The target is an antibiotic biosynthesis monooxygenase from Streptomyces. Its site is a largely helical surface, bordered by loops and a strand, where hydrophobic side chains lie among charged ones. The binder is a nanobody, numbered sequentially rather than by an antibody scheme.

Target sequence: MTPNQDTTLSAVAFARARRGRAAELGDLLVRLAERSRTEEGCLECRVHRDLADPDLFVCYERWASEEAVARHLAQPHVKQFMDRRMEYLQRDLDVHRLGPAGPATEPEAPGAPARPAPPPARSQT

Starting nanobody: EVQLQESGGGLVQAGGSLRLSCAASGRTSSIYFMGWFRQAPGKEREFVAEINLETGSTYYADSVKGRFTISRDNAKNTVYLQMNSLKPEDTAVYYCAAVVLELGVIRYWGQGTQVTVSS

Modelled complex:
């Protein structure tokens, strides 16, 4: 038996290029994704261009573990991109960490209990 | 987790100077960048300046280059924004931001401090 543990981490990043820099930003993001896909623990890393806005790129990543993400972010090429990102971006990256809102691909079984909602984020006071 | 506290905002005449401070507390060793954004009424929040806390490298929005200087005091976990030659269009709420590169890109924001530049 193989337990199905969801230790994966997903993120989506919105990257909006400065006017005139979309080709350069797109190339940088595609090369970053290519290198990321060779890293241990990278399950998916894909770059998309918005079909209506040629300056908007959407990057989707999925990693096997928190450790894999930490190693990725420590890579020199990732830090180099982060250090220079504002030369290419109209505004800073908009990154959202993701979890499933429900079962991802599982067909609904009759009588299965509803999955509990995640707790809301707590403000710091 | 990171908490940020801004200070130093206020009212200043055009051509004047003001210095903002942002003190970080909590897990400060994990902060990679600190910087400033601003938001004028009816406008989107815009980037102003950023400093890499490991290297000291700085980056500025074009609209503030030559007038604003970001600096750091690592012993106090504090960054400063020296704003010179202020213009009425610099009027905004200024937000301190910290970027942590853990489990993704995590940004923390301060509460904001008002800067008002009168003619």
């Amino acid at each position: 038996m193989t337990p199905n543990q969801d230790t994966t981490l997903s993120a989506v990043a919105f990257a909006r290029a400065r006017r005139g820099r979309a080709a350069e930003l797109g190339d940088l993001l595609v090369r970053l994704a290519e290198r990321s896909r060779t890293e241990e623990g990278c399950l998916e890393c894909r770059v998309h261009r918005d079909l209506a806005d040629p300056d908007l790129f959407v990057c989707y990543e999925r990693w096997a573990s928190e450790e894999a993400v930490a190693r990725h972010l420590a890579q020199p090429h990732v830090k180099q991109f982060m250090d220079r990102r504002m030369e290419y971006l109209q505004r800073d990256l908009d990154v959202h960490r993701l979890g499933p809102a429900g079962p991802a691909t599982e067909p609904e079984a009759p009588g299965a209990p509803a999955r509990p909602a995640p707790p809301p984020a707590r403000s710091q006071t | 987790e990171v908490q940020l506290q801004e200070s130093g905002g206020g009212l200043v005449q055009a051509g004047g100077s003001l210095r903002l401070s942002c003190a970080a507390s909590g897990r400060t060793s994990s902060i990679y960048f600190m910087g400033w954004f601003r938001q004028a009424p009816g406008k989107e929040r815009e980037f102003v300046a950023e400093i890499n806390l490991e290297t000291g490298s700085t980056y500025y929005a074009d609209s503030v280059k030559g007038r604003f200087t970001i600096s750091r005091d690592n012993a106090k976990n504090t960054v400063y924004l020296q704003m010179n030659s202020l213009k009425p269009e610099d009027t905004a709420v200024y937000y301190c931001a910290a970027v942590v590169l853990e489990l993704g890109v995590i940004r923390y924001w301060g509460q904001g401090t008002q800067v008002t530049v009168s003619s």

Every structure and binding outcome here is computed, and none comes from measurement.

At the outset, the nanobody's CDR3 loop lies against target Glu66, Leu73, Met82, Asp92, Val95 and Arg97. CDR1 and CDR2 meet the target between Lys79 and Glu87, and the framework reaches its Met86 and Arg91. Each mutant carries replacements in the nanobody and is compared with the working design, the best so far.

For p.Leu101Lys + p.Gly104Asp, the model predicts a much weaker interface. In CDR3, Leu101 rests on target Leu73 and Met82, while Gly104 grazes target Val69 and Leu73. The mutant has no reliable pose. Both replacements bring charge to a hydrophobic patch, where shedding water would be costly, but their effects cannot be separated.

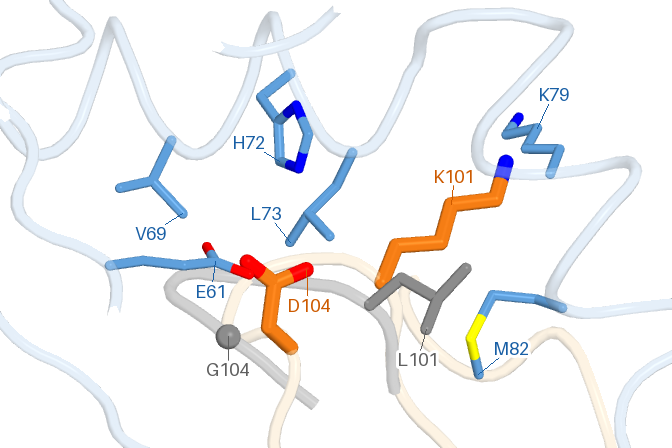
The replacements p.Leu101Lys + p.Gly104Asp are laid onto the earlier pose near target Val69, Leu73 and Met82, with old side chains gray, new ones orange and target residues blue. Each close-up shows one of several predicted models, with close polar atoms joined by dashes; the discussion ignores those that don't recur across predictions.

Once p.Leu103Pro is introduced, binding is expected to fall sharply. Leu103 in CDR3 lies against target Glu66, and its backbone hydrogen-bonds to target Arg97. The model cannot place the mutant with confidence. Proline lacks an amide hydrogen and restricts the backbone, so it may disturb the shape of the loop.

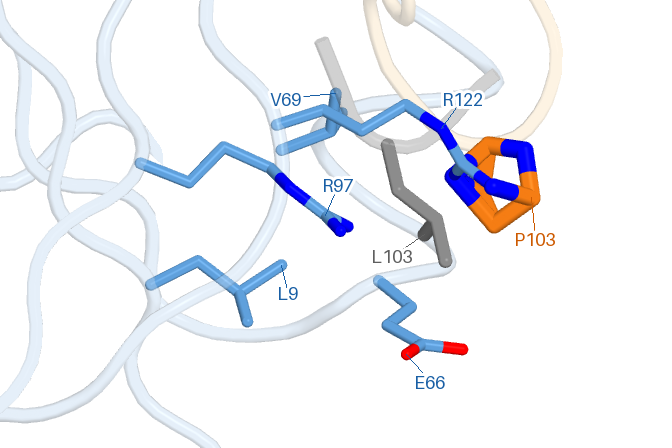
The replacement p.Leu103Pro is shown with target Glu66, Val69 and Arg97.

Under p.Asn52Leu + p.Leu101Tyr, the predicted interaction is strongly disfavoured, and no dependable pose emerges. Asn52 in CDR2 hydrogen-bonds to target Asp83, which a leucine side chain cannot do. Tyrosine also brings a broad ring to the CDR3 contact with target Leu73 and Met82. Either could be responsible.

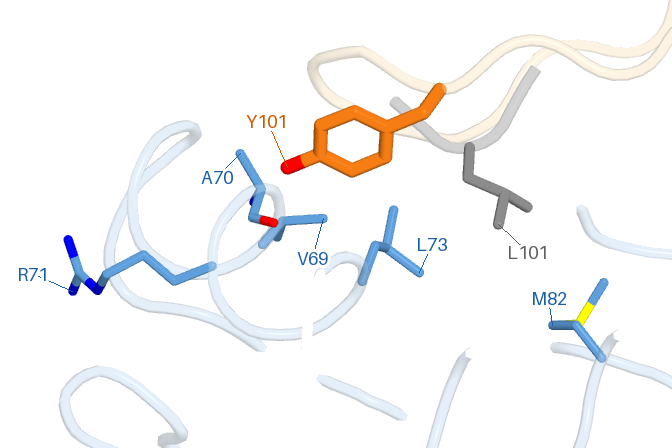
The replacement p.Leu101Tyr is laid onto the earlier pose beside target Val69, Leu73 and Met82.

With p.Tyr32Val + p.Asn52His + p.Leu101Val + p.Ile106Ser, the modelled interface weakens greatly and the pose becomes uncertain. Tyr32 in CDR1 leans on target Lys79 and, like Asn52, hydrogen-bonds to target Asp83. Valine offers no polar side chain at 32 and shortens the hydrophobic reach at 101. Ile106 only brushes target Arg97, but no individual replacement can be blamed or cleared.

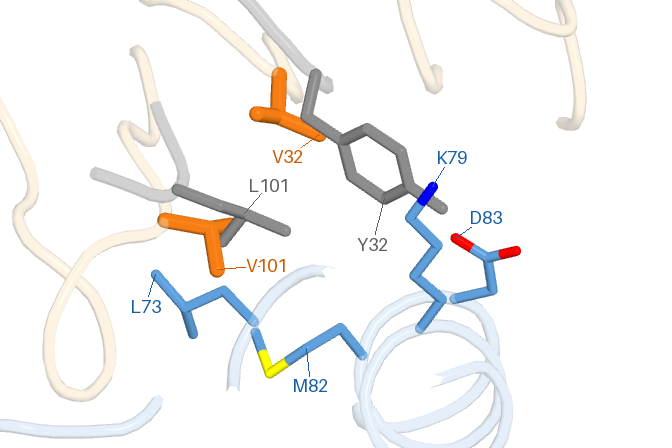
The replacements p.Tyr32Val + p.Leu101Val are shown with target Leu73, Lys79, Met82 and Asp83.

When p.Arg107Val is considered, binding is expected to decrease. Arg107 in CDR3 packs and forms a salt bridge with target Asp92, and hydrogen-bonds to the backbone of target Leu93. Valine can supply neither polar interaction, which may matter in this setting, though the mutant has no trustworthy pose to examine.

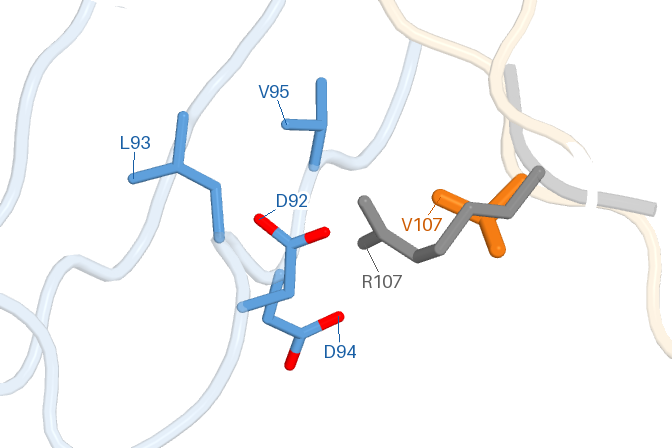
The replacement p.Arg107Val is shown with target Asp92 and Leu93.

Under p.Tyr32His + p.Phe33Asn + p.Ile106Lys + p.Arg107Thr, the predicted interaction is strongly favoured, and this mutant becomes the working design. His32 keeps the contacts with target Lys79 and Asp83. Its CDR1 neighbour Asn33 trades phenylalanine's packing against target Met82, Asp83 and Arg85 for a hydrogen bond to Asp83. Lys106 finds no lasting partner, and Thr107 only skims target Asp92, so the arginine's salt bridge is dispensable in this combination.

Elsewhere, the nanobody's Tyr59 shifts from target Met86 and Glu87 to Asp83, and its Glu50 no longer sits near the like charge of target Asp92. Better hydrogen bonding and less repulsion are plausible explanations, but the credit belongs to the whole set.

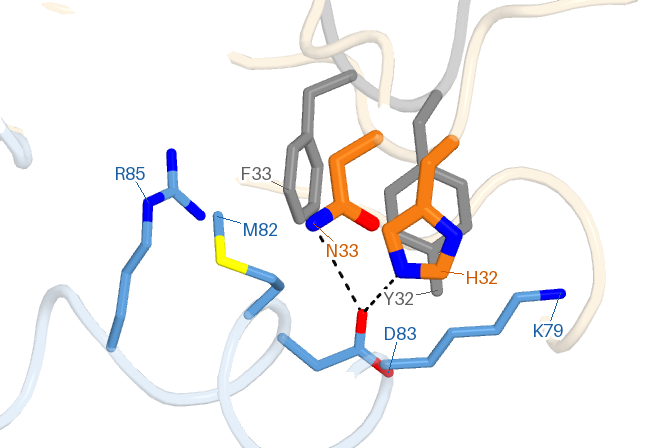
The replacements p.Tyr32His + p.Phe33Asn are shown with target Lys79, Met82, Asp83 and Arg85.

For p.Tyr59Lys + p.Leu101Ile + p.Leu103Gln + p.Val105Thr, the model predicts a far weaker interface, with no convincing pose. In the working design, Tyr59 of CDR2 lies against target Asp83 and Arg84, Leu103 against target Glu66, and Leu101 and Val105 against target Met82. Adding polarity at several packing positions while altering the branching at 101 probably erodes that fit.

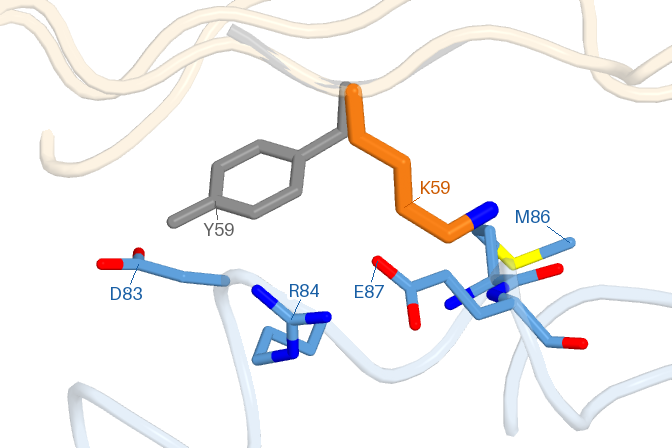
The replacement p.Tyr59Lys is laid onto the earlier pose near target Asp83, Arg84 and Met86.

Once p.Leu101Phe is introduced, binding is expected to decline. Phenylalanine touches target Leu73 and Met82 just as leucine does, so the contacts do not explain the loss. Since this replacement stands alone, it suggests that shape matters here as well as hydrophobicity.

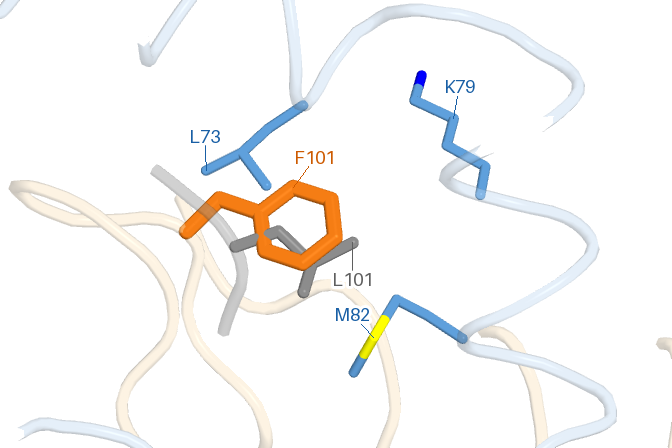
The replacement p.Leu101Phe is shown with target Leu73, Lys79 and Met82.

Under p.Val99Leu, the predicted interaction is favoured, and the replacement joins the working design. Val99 in CDR3 scarcely reaches target Met82 and Arg85, whereas leucine settles against Met82. Its extra carbon probably closes a small gap beside the methionine.

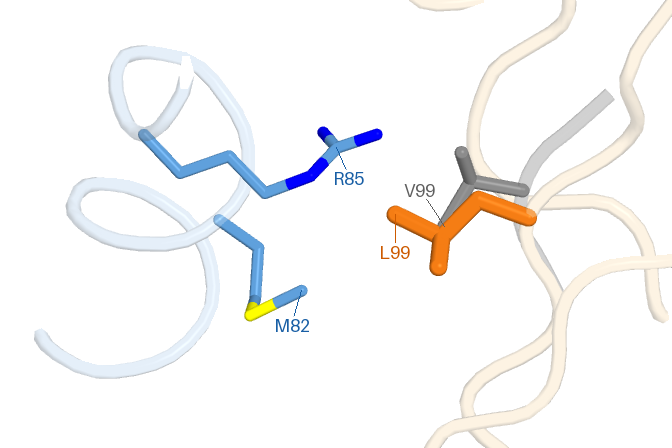
The replacement p.Val99Leu is shown with target Met82 and Arg85.

With p.Leu99Ser + p.Leu103Lys + p.Lys106Arg + p.Thr107Tyr, the modelled interface is much weaker and its geometry unresolved. Serine removes the hydrophobic side chain that has just reached target Met82. Lysine at 103 might seem a natural partner for target Glu66, but any attraction fails to rescue the set. Positions 106 and 107 previously make only glancing contact with target Arg97 and Asp92.

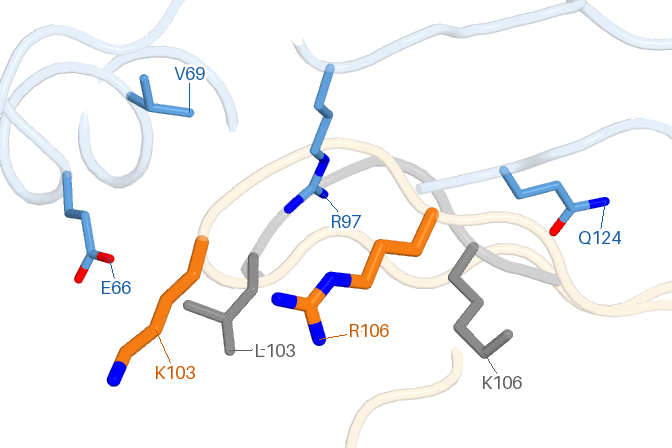
The replacements p.Leu103Lys + p.Lys106Arg are shown with target Glu66, Val69 and Arg97.

When p.Tyr59Phe + p.Leu99Ile + p.Leu101Met + p.Gly104Pro is considered, binding is expected to decrease. Phe59 moves from target Asp83 to Met86 and Glu87, Ile99 largely withdraws from target Met82, and Met101 keeps Met82 but loses target Leu73. Pro104 gains packing against target Val95 and Arg97, while Val105 loses Val95 and Leu103 leaves target Glu66 for Ala11 and Val69. CDR3 appears to be reseated, with new contacts that do not repay those surrendered.

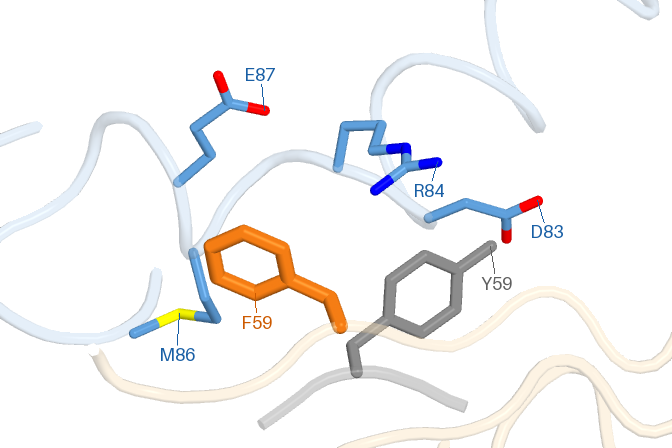
The replacement p.Tyr59Phe is shown with target Asp83, Arg84, Met86 and Glu87.

Under p.Tyr59Leu + p.Glu102Asp, the predicted interaction is favoured, and both replacements enter the working design. Leu59 exchanges tyrosine's contact with target Asp83 for packing against target Arg84 and Met86, whose hydrocarbon portions suit an aliphatic partner. The nanobody's Asn52 now also packs against Asp83. In CDR3, Asp102 stays peripheral, grazing target Ala70 and Leu73 but no longer Val69. The contacts point toward position 59, although its effect is not isolated.

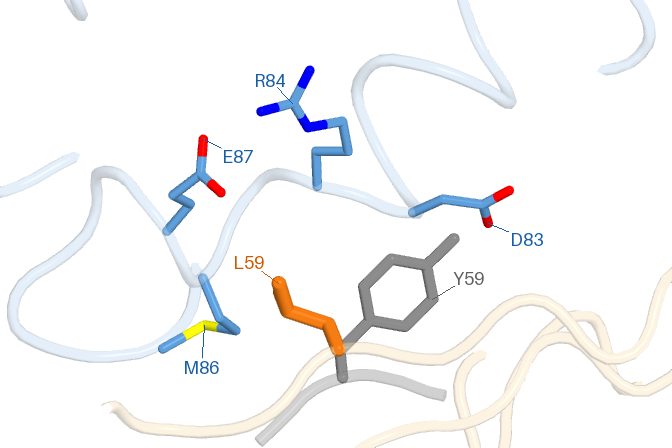
The replacement p.Tyr59Leu is shown with target Asp83, Arg84, Met86 and Glu87.

For p.Asn52His, the model predicts a greatly weakened interface. Histidine still touches target Asp83 but loses asparagine's hydrogen bond. The nanobody's Asn33 also loses its bond to Asp83, and its Leu59 leaves target Arg84. The ring seems to disrupt a polar network into which the small amide fits, even though histidine serves well at position 32.

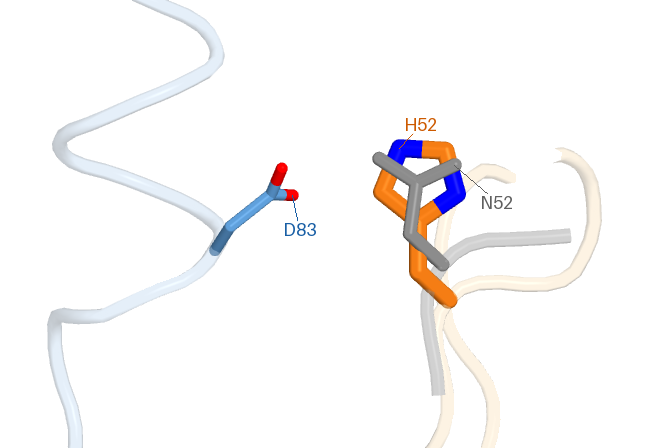
The replacement p.Asn52His is shown with target Asp83.

Once p.Glu54Ser is introduced, binding is expected to stay roughly level. Neither side chain at this CDR2 position keeps a steady contact with the target, which probably explains why removing the charge matters little. The working design retains Glu54.

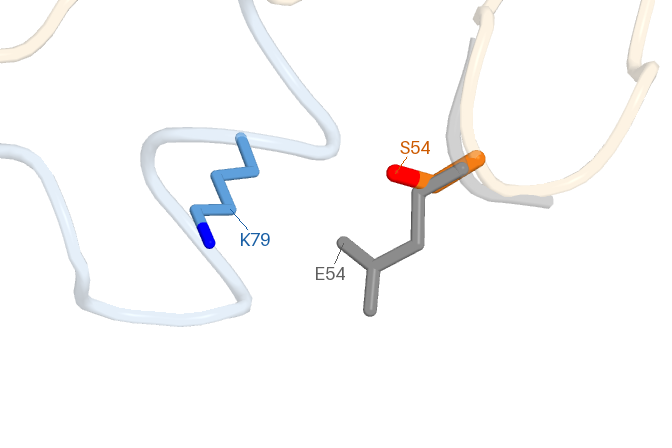
The replacement p.Glu54Ser is shown with target Lys79.

Under p.Leu53Val + p.Thr55Ser + p.Leu59Tyr + p.Lys106Arg, the predicted interaction is disfavoured. CDR2 positions 53 and 55 have no lasting target contact before or after. Tyr59 abandons target Arg84 and Met86 for Asp83, and Asn52 loses its packing there. Arg106 now meets target Arg97, bringing positive charges together. The lost packing and the repulsion could both contribute.

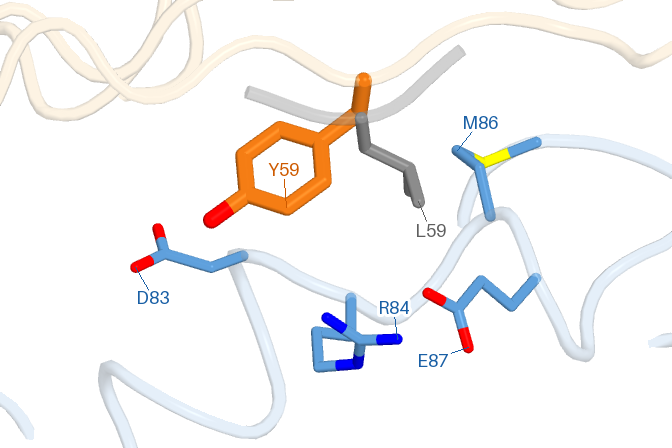
The replacement p.Leu59Tyr is shown with target Asp83, Arg84, Met86 and Glu87.

With p.Glu50Gly + p.Leu99Tyr + p.Asp102Trp + p.Val105Lys, the modelled interface weakens drastically, and no credible pose is found. Glycine removes the CDR2 salt bridge with target Arg85, and lysine puts charge where Val105 lies against target Met82 and Val95. Large rings also arrive at 99 and 102, which touch the target only lightly in the working design. Lost pairing, buried charge and crowding are all possible causes.

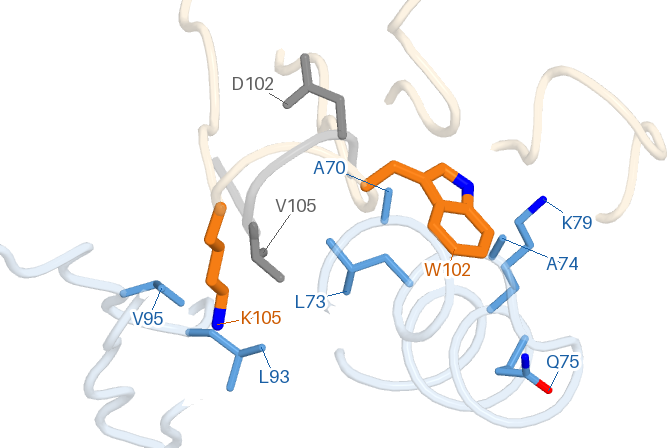
The replacements p.Asp102Trp + p.Val105Lys are laid onto the earlier pose near target Ala70, Leu73 and Val95.

The best design overall carries p.Tyr32His + p.Phe33Asn + p.Tyr59Leu + p.Val99Leu + p.Glu102Asp + p.Ile106Lys + p.Arg107Thr. Its interface is modelled with confidence, and its predicted binding is far better than that of the starting nanobody.

Final sequence: EVQLQESGGGLVQAGGSLRLSCAASGRTSSIHNMGWFRQAPGKEREFVAEINLETGSTLYADSVKGRFTISRDNAKNTVYLQMNSLKPEDTAVYYCAALVLDLGVKTYWGQGTQVTVSS

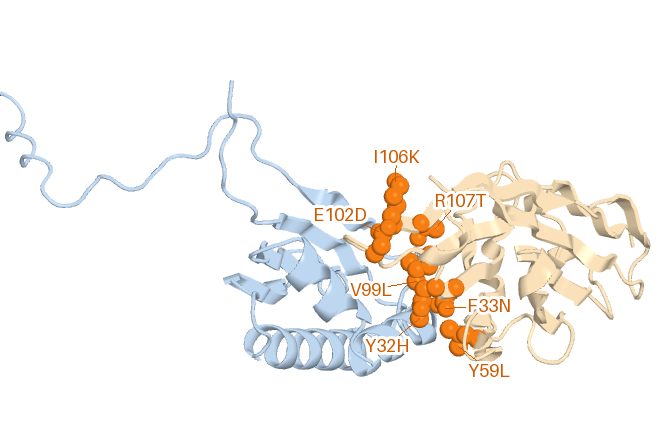
The final complex is shown with the target pale blue, the nanobody pale orange and side chains that differ from the start as orange spheres.

The predictions favour a binder that surrounds target Asp83 with hydrogen-bonding side chains, here His32, Asn33 and Asn52, with the clearest evidence for asparagine at 52. Beside this polar centre, they favour aliphatic packing: binder Leu101 on target Leu73 and Met82, Val105 on target Met82 and Val95, Leu103 on target Glu66, and Leu59 on target Arg84 and Met86. Leucine is also preferred to valine at 99, although its contact with Met82 is faint in the final model. The binder's Glu50 and Glu44 pair with target Arg85 and Arg91, and its framework Phe37 and Phe47 cover target Met86, though none of these is tested alone.

The predictions argue most directly against histidine at 52, phenylalanine at 101, proline at 103 and, in the starting context, valine at 107. Less certainly, since the evidence comes from combined replacements, they discourage charge against the hydrophobic patch around target Leu73, Met82 and Val95, and arginine facing target Arg97.